# Side-chain swaps in a nanobody against the mannitol operon repressor

Target, the mannitol operon repressor from Gammaproteobacteria: MKLSEKDFEDFTEVLLKNTAELCPPEEQEIVKKITSFRQVLIEESDRGCALMAVAFIDELLIDLLKAYFIENEALIGRMLSSSGSLGSFSSRIDMAYALGLMSKNVVHDLNILRKIRNDFAHVSKPLTFEEDGLRSRCFALAVMPFPAGLKARSRFCRSMVIAANEIEFARLDLTKCQVRANYNGEKTATSLNELKKFVEDRFSVDLSNSI

Starting nanobody, numbered sequentially along the chain: QVQLVESGGGLVQPGGSLRLSCVASGFTDSGGSNVSMGWFRQAPGKEREGLSRIGLGNGGPTSYSDSVKGRFTISRDNAKNTVYLQMNSLKPEDTAVYYCARREIFFSFNFAQIYWGQGTQVTVSS

This is the structural model for those sequences.
């Protein structure tokens, strides 16, 4: 029996009900959000699916980085803006990986999803996941071993869902960076003044303008 | 085969302490952010009550029910595939069979599976 995308949606809803009592509210919110988003993709064209999936993942990645970086909305917002140092999907992938917030196989697949999105974004004519180049990219997805008969779109969507879960559960699992304590300049000034007085007294000199 | 084995139950006086252990065996990986383990209890004639949970990912987030918060502490040793429940300031109302549970989420379909231990008896009486 071949299951449709609607059948997978219904199956997921049953599983959510079966596990709700063992999941804290924040994990339930993650599962509901990703499941709801997957449901939105069911009726989309292949292009719509790819563009929406990458936009969704990128939003989760932004939330992951915000959760990790120091508490400074103005600075972090500027860095994540389109003109900032983390303004592209590729730069956010690289940063999250460099910080140890994502695994190598998730990063591998996110880069493939990015290339697929770019292919769909740059074509003036209808394009599908079964076009030879796009199909080959989907078959290179490696976050899990996929069944041999699984179609390109299904591989794309399963990799997207796994990546979304990895990002969101990493966000719940991280420890936020803290700003370092200020340098104690008052202590330094006090210490230098004490040294100055010692030298002045010991050697009978005036260092008022020296240190 | 996969298995969860609780130990450390027994008889204790009110105000006393016990430490429960749950050893997981037969699982193909020790767990990551997709895995939580937790403790439940069931007193005679009552429904099973969730007490505490710990994530097996790096941060190890914890949560507690209001009935045990401040008295019970969950912890883990991932190298030993073990979670613990330190139970302090025990009351007669804490008398129950205590169960370990492991919940895994398979991220591809947001599918979750729950494994249960056989339980260990805790009795709090003078």

All structures and binding effects described here are predicted by computer, and none has been measured.

## Design 1: I105P

How is predicted binding affected by I105P?

Result: Negatively, and by a large margin. In the starting design, Ile105 in the binder's CDR3 loop packs against the target's Phe169. With proline there, the nanobody cannot be placed reliably on the target. Proline has less hydrophobic reach than isoleucine and restricts the backbone, so it may both lose the contact and distort the loop. The starting design remains the running best.

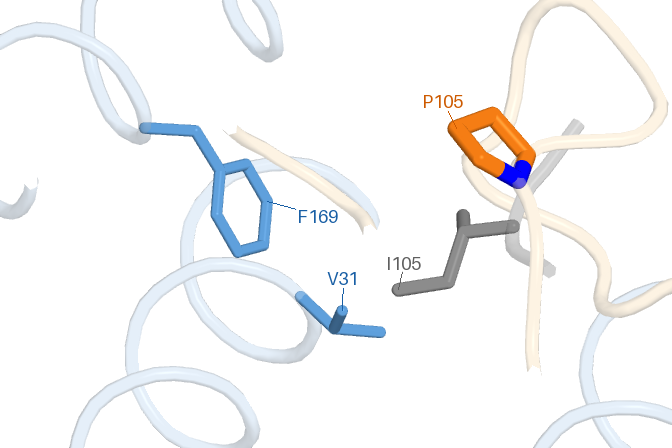
I105P near target Val31 and Phe169, with the old side chain in gray, the new one in orange and target residues in blue. Here and below, any dashes link polar atoms that lie close in one sampled model; a bond that most other predictions lack is treated as absent in the text.

## Design 2: R53Y

Is R53Y predicted to help or harm binding?

Result: It harms predicted binding and is dropped. The binder's Arg53, in CDR2, rests on target Pro24 and forms a salt bridge with target Glu27. The variant has no dependable modelled pose, so its contacts are unknown. Tyrosine can pack against a proline ring but carries no positive charge, which makes the lost salt bridge a likely cause.

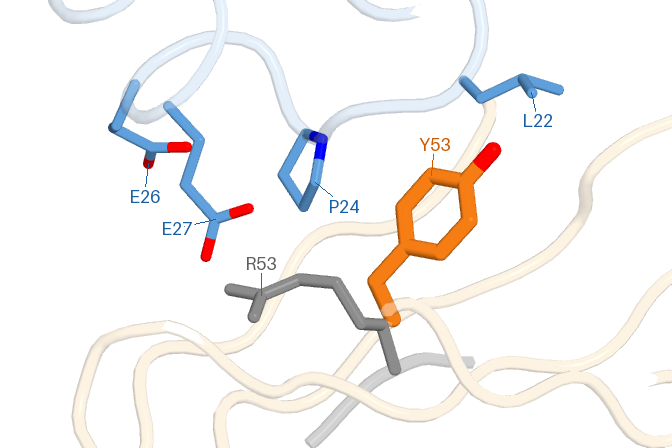
R53Y beside target Leu22, Pro24, Glu26 and Glu27.

## Design 3: R103Y/F107I

Does R103Y/F107I weaken the interaction between binder and target?

Result: Yes, the predicted interaction is much weaker, and neither swap is kept. Both lie in CDR3. The binder's Arg103 packs against target Leu22 and Cys23 and pairs its charge with Glu27. Its Phe107 lies along a target helix, touching Ile162, Asn165, Glu166 and Phe169, while its backbone hydrogen-bonds to Asn165.

No trustworthy complex emerges for the variant. Removing a charge and shrinking a broad aromatic contact could each be costly, and this design cannot separate the two.

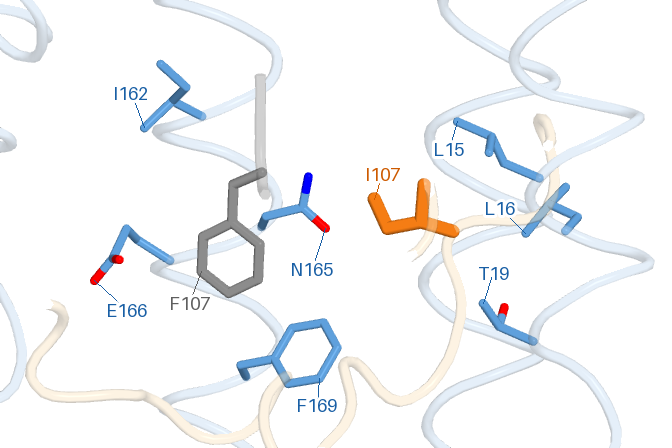
F107I, with the variant laid onto the earlier design's pose, among target residues including Ile162, Asn165, Glu166 and Phe169.

## Design 4: N110F/F111I

Is the expected effect of N110F/F111I on affinity enhancing, neutral or detrimental?

Result: Detrimental in the prediction, so the running best stands. In the binder's CDR3, Asn110 touches target Val31 and hydrogen-bonds to Thr35 and Asn165, while Phe111 leans on target Leu15. Where the variant sits is uncertain. A rigid ring at 110 may crowd the site, and isoleucine at 111 may reach Leu15 less well, but neither swap can be singled out.

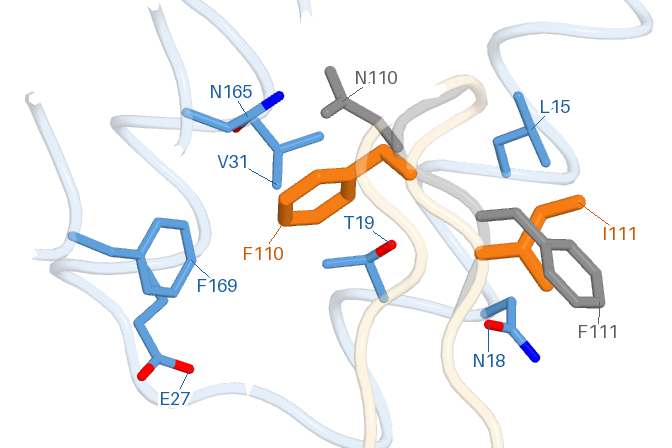
N110F/F111I among target residues including Leu15, Asn18, Val31 and Asn165.

## Design 5: N110L

Does N110L hurt or help binding to the target?

Result: It hurts predicted binding severely and is set aside. Leucine is close to asparagine in size, but cannot make the side-chain hydrogen bonds that link the binder's Asn110 to target Thr35 and Asn165. The modelling finds no convincing placement for the variant. One reading is that this branched side chain gives up the polar contacts without fitting well enough to replace them.

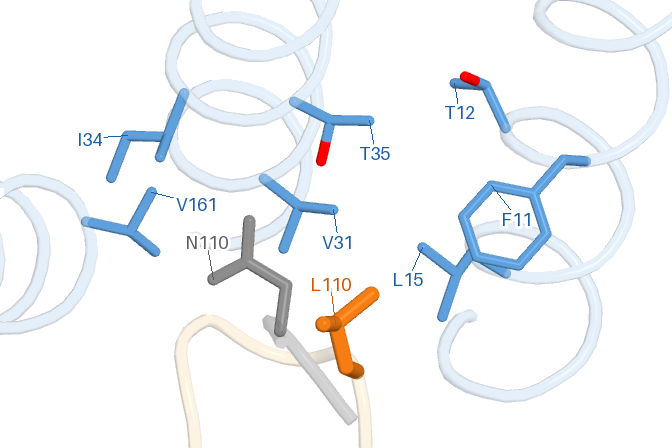
N110L with nearby target residues, including Leu15, Val31, Ile34 and Thr35.

## Design 6: F107P

How does F107P affect computed binding?

Result: Very negatively, and the binder keeps Phe107. The swap removes the ring that spans the target helix from Ile162 to Phe169. Proline also lacks a backbone NH and could bend CDR3, endangering the backbone hydrogen bond to target Asn165. These explanations are inferences, since the variant's position on the target is unresolved.

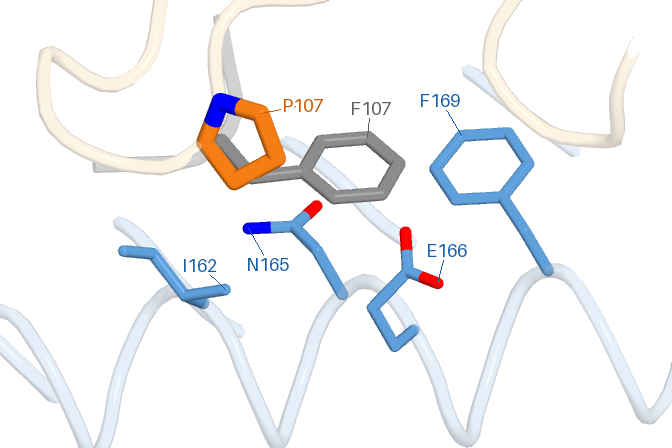
F107P facing target Ile162, Asn165, Glu166 and Phe169.

## Design 7: N58Q/S108R

Put plainly, does N58Q/S108R help or harm binding?

Result: It greatly harms predicted binding, and both swaps are discarded. The binder's Asn58, in CDR2, hydrogen-bonds through its backbone to target Asp173, and Ser108, in CDR3, sits against target Ile162. The new contacts cannot be read with confidence. Glutamine could in principle keep a backbone bond, whereas arginine at 108 would bring bulk and positive charge near target Arg158. That repulsion is plausible, but neither swap is tested alone.

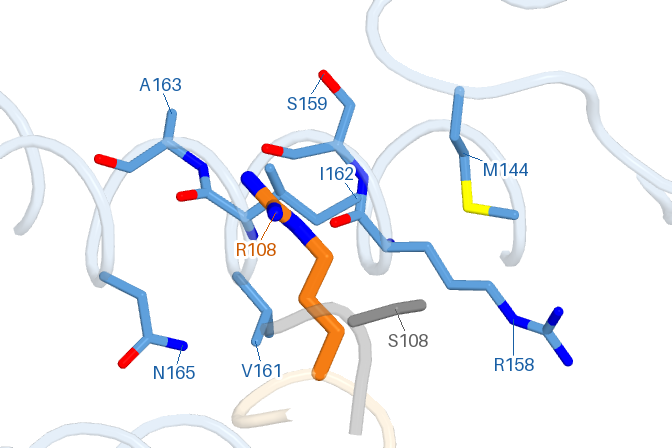
S108R, with the variant laid onto the earlier design's pose, near target residues including Met144, Arg158 and Ile162.

## Design 8: S33E/F109K

Does S33E/F109K loosen the binder's hold on the target?

Result: Yes, the modelled interaction weakens sharply, leaving the starting design as the running best. The binder's Ser33, in CDR1, touches target Phe169, and Phe109, in CDR3, lies against target Arg158. The variant settles into no reliable pose. Each swap could bring like charges together, Glu33 near target Asp173 and Lys109 near target Arg158, so either or both may be responsible.

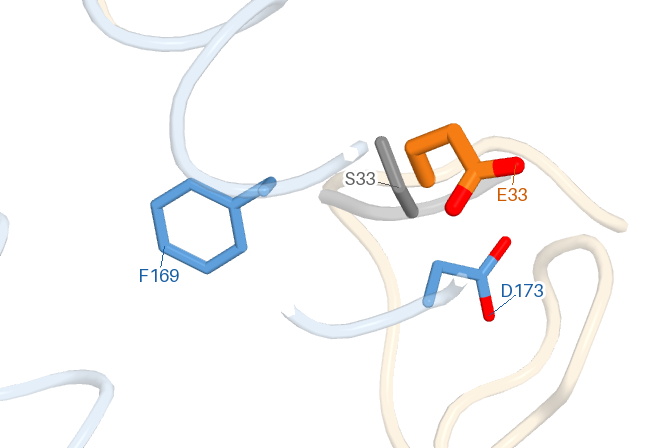
S33E, with the variant laid onto the earlier design's pose, near target Phe169 and Asp173.

## Design 9: P61K

How should the effect of P61K on affinity be classed: enhancing, neutral or detrimental?

Result: Strongly enhancing, as predicted affinity goes, and this becomes the running best. The binder's Pro61, in CDR2, only grazes target Leu172 and Asp173. Lys61 packs along Asp173 and hydrogen-bonds to the backbone of Leu174, in the loop just past the target helix. Elsewhere, binder Phe111 gains contact with target Asn18, and binder Gly60 loses its backbone hydrogen bond to Asp173.

Lysine probably suits this spot because it is long enough to reach the end of the helix, where exposed carbonyls welcome a positively charged donor.

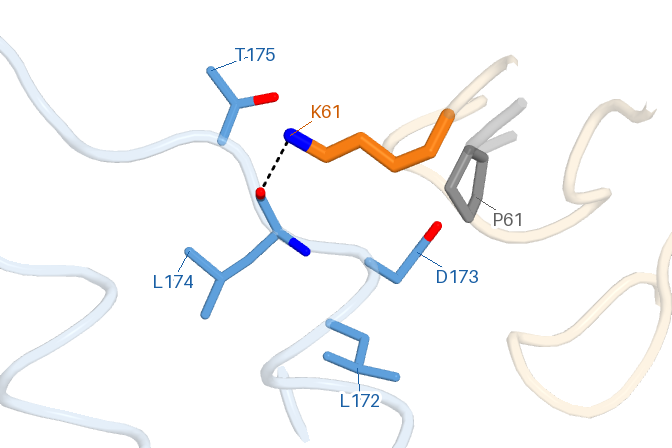
P61K beside target Leu172, Asp173, Leu174 and Thr175.

## Design 10: S108E

With Lys61 in place, does S108E hurt or help binding?

Result: It helps predicted binding and joins P61K in the running best. The binder's Ser108 touches only target Ile162, while Glu108 keeps that contact and extends to Met144. The backbone hydrogen bond from binder Gly60 to target Asp173 also returns. The longer side chain likely covers more surface, and its negative charge should suit the neighbourhood of target Arg158.

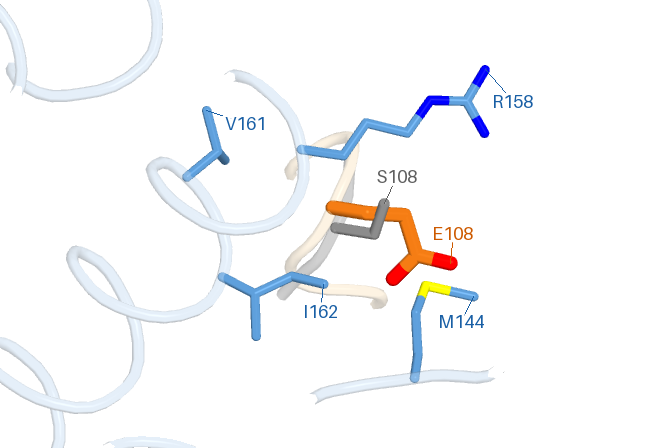
S108E with target Met144, Arg158, Val161 and Ile162.

## Design 11: G55T

How is modelled binding affected by G55T?

Result: It isn't, really, so the running best is unchanged. The binder's Gly55, in CDR2, has no consistent contact with the target. Thr55 adds a hydrogen bond to target Asp173, but the backbone of binder Gly60 loses its bond to the same residue. The gain and the loss may simply cancel.

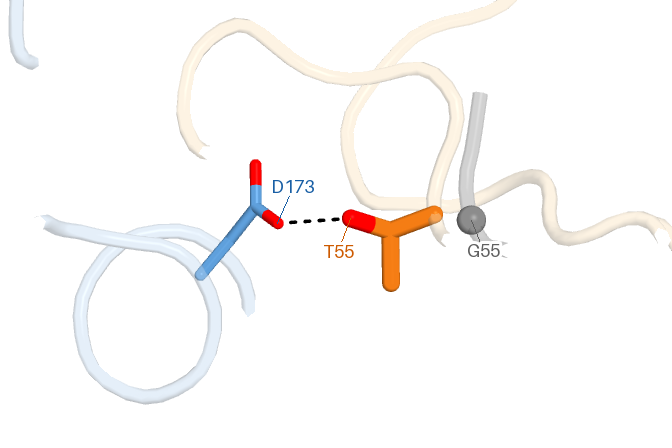
G55T next to target Asp173.

## Design 12: G55T/F109S

Does the pair G55T/F109S help or harm binding?

Result: It helps computed binding, and both swaps enter the running best. The binder's Thr55 again hydrogen-bonds to target Asp173. Its Phe109, which packs against target Phe11 and Arg158, gives way to a serine that merely brushes target Leu15. Binder Ser33 gains contact with Asp173, and binder Gly59 gains a backbone-to-backbone hydrogen bond with it.

Because G55T alone is neutral, the gain appears to come from F109S or from the combination. Lost packing does not itself explain an improvement, though removing the ring might let the loops seat more comfortably.

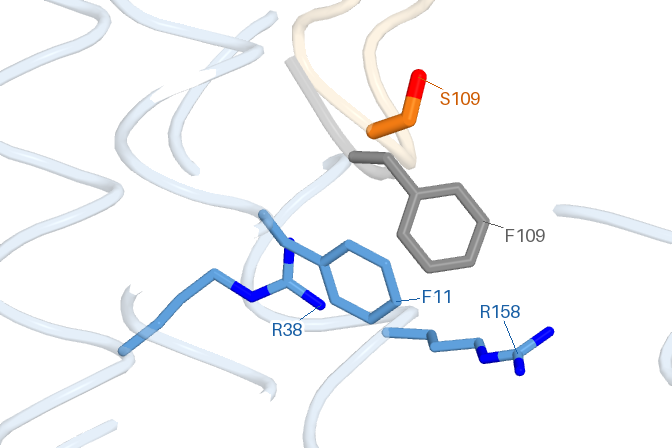
F109S with target Phe11, Arg38 and Arg158.

## Design 13: G59R/K61R

Does G59R/K61R weaken the interaction?

Result: Yes, it is predicted to weaken it, and neither CDR2 swap is carried forward. The binder's Gly59 makes backbone hydrogen bonds with target Asp173, whereas Arg59 only rests against it. Binder Arg61 trades lysine's contacts with target Asp173 and Leu174 for salt bridges to Glu26 and Glu27, and it packs on Leu172 and hydrogen-bonds to that residue's backbone. The running best's salt bridge between binder Glu108 and target Arg158 also disappears. The new charge pairs apparently fail to repay these losses, though the share of each swap is unknown.

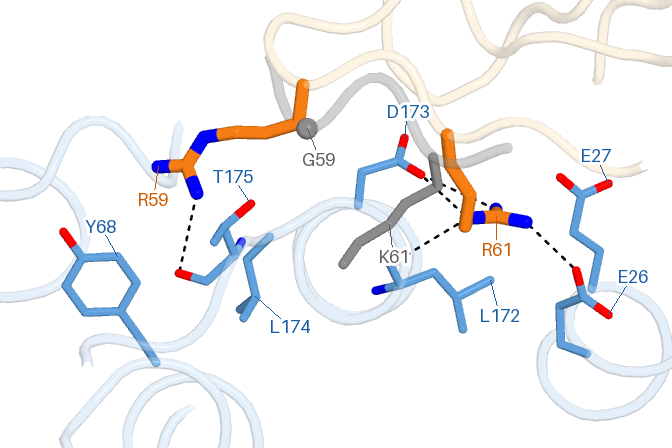
G59R/K61R among target residues including Glu26, Glu27, Leu172, Asp173 and Leu174.

## Design 14: N110M

Is N110M enhancing, neutral or detrimental for predicted affinity?

Result: Neutral, and the binder keeps Asn110. In the running best, this residue touches target Val31 and hydrogen-bonds to Asn165. Met110 loses the bond but packs against target Leu15, Val31, Ile34 and Asn165. Flexible, unbranched methionine may fit well enough to compensate where leucine does not, although leucine is tested in a different background.

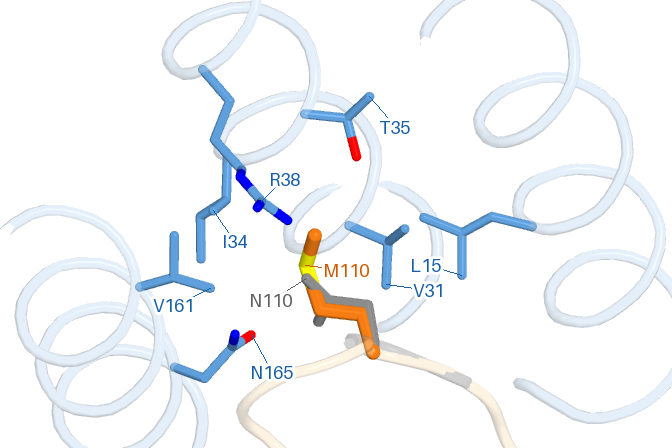
N110M surrounded by target residues including Leu15, Val31, Ile34 and Asn165.

## Design 15: G59L

Does G59L hurt or help the nanobody's binding?

Result: It hurts predicted binding and is not kept. The binder's Leu59 packs against target Asp173 and Leu174 and still hydrogen-bonds to Asp173 through its backbone, but glycine's backbone-to-backbone bond is gone. Binder Thr55 also loses its bond to Asp173, and Lys61 leaves target Asp173 and Leu174 for the backbone of Leu172. Binder Ile105 gains contact with target Glu27. Arginine at 59 also loses the backbone pairing, which suggests that glycine allows a close approach that large side chains disturb.

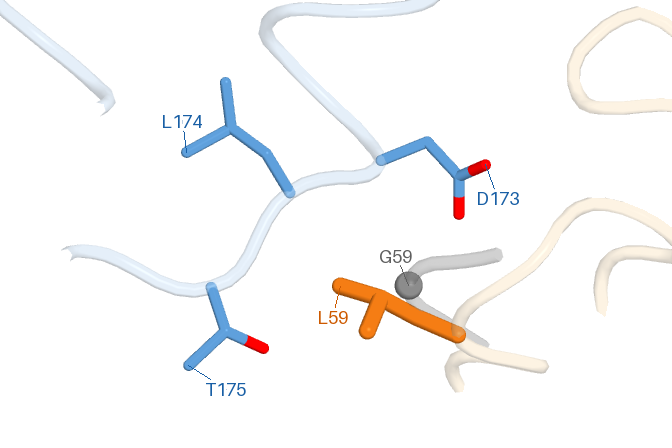
G59L beside target Asp173, Leu174 and Thr175.

## G55T/P61K/S108E/F109S together

Design 12 is the best overall, with predicted binding far better than that of the starting nanobody.

Its sequence: QVQLVESGGGLVQPGGSLRLSCVASGFTDSGGSNVSMGWFRQAPGKEREGLSRITLGNGGKTSYSDSVKGRFTISRDNAKNTVYLQMNSLKPEDTAVYYCARREIFFESNFAQIYWGQGTQVTVSS

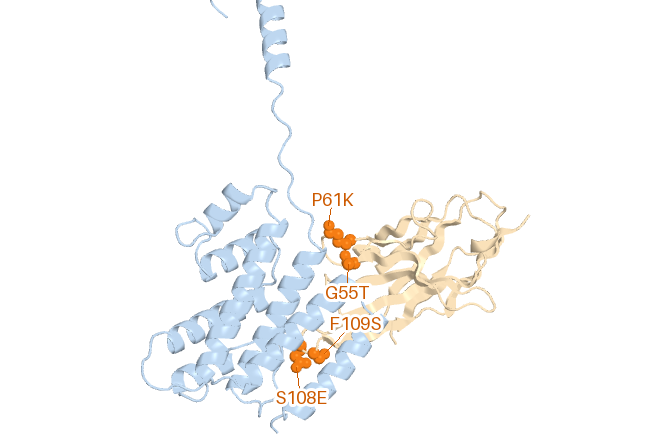
The whole final complex, with the target in pale blue, the binder in pale orange and the side chains of G55T/P61K/S108E/F109S as orange spheres.

## What this target wants from a binder

Along the target's helices, the predictions favor a hydrophobic CDR3 surface: Phe107 across target Ile162, Asn165, Glu166 and Phe169, Ile105 on target Phe169, and Phe111 on target Leu15 and Asn18. Binder position 110 accepts hydrogen-bonding asparagine or flexible methionine. Position 109 needs no ring, and serine is favored there when Thr55 is present.

They also favor complementary charges, with binder Arg53 and Arg103 facing target Glu27 and binder Glu108 facing target Arg158. Around target Asp173, the preferred CDR2 offers backbone hydrogen bonds from Asn58 and Gly59, while Lys61 reaches the backbone of target Leu174.

The predictions argue against proline at binder positions 105 and 107, tyrosine at 53, leucine at 110 and bulk at 59. Placing like charges near target Arg158 or Asp173 also looks unfavorable, though that evidence comes only from paired swaps. An added contact is best judged together with the contacts it displaces.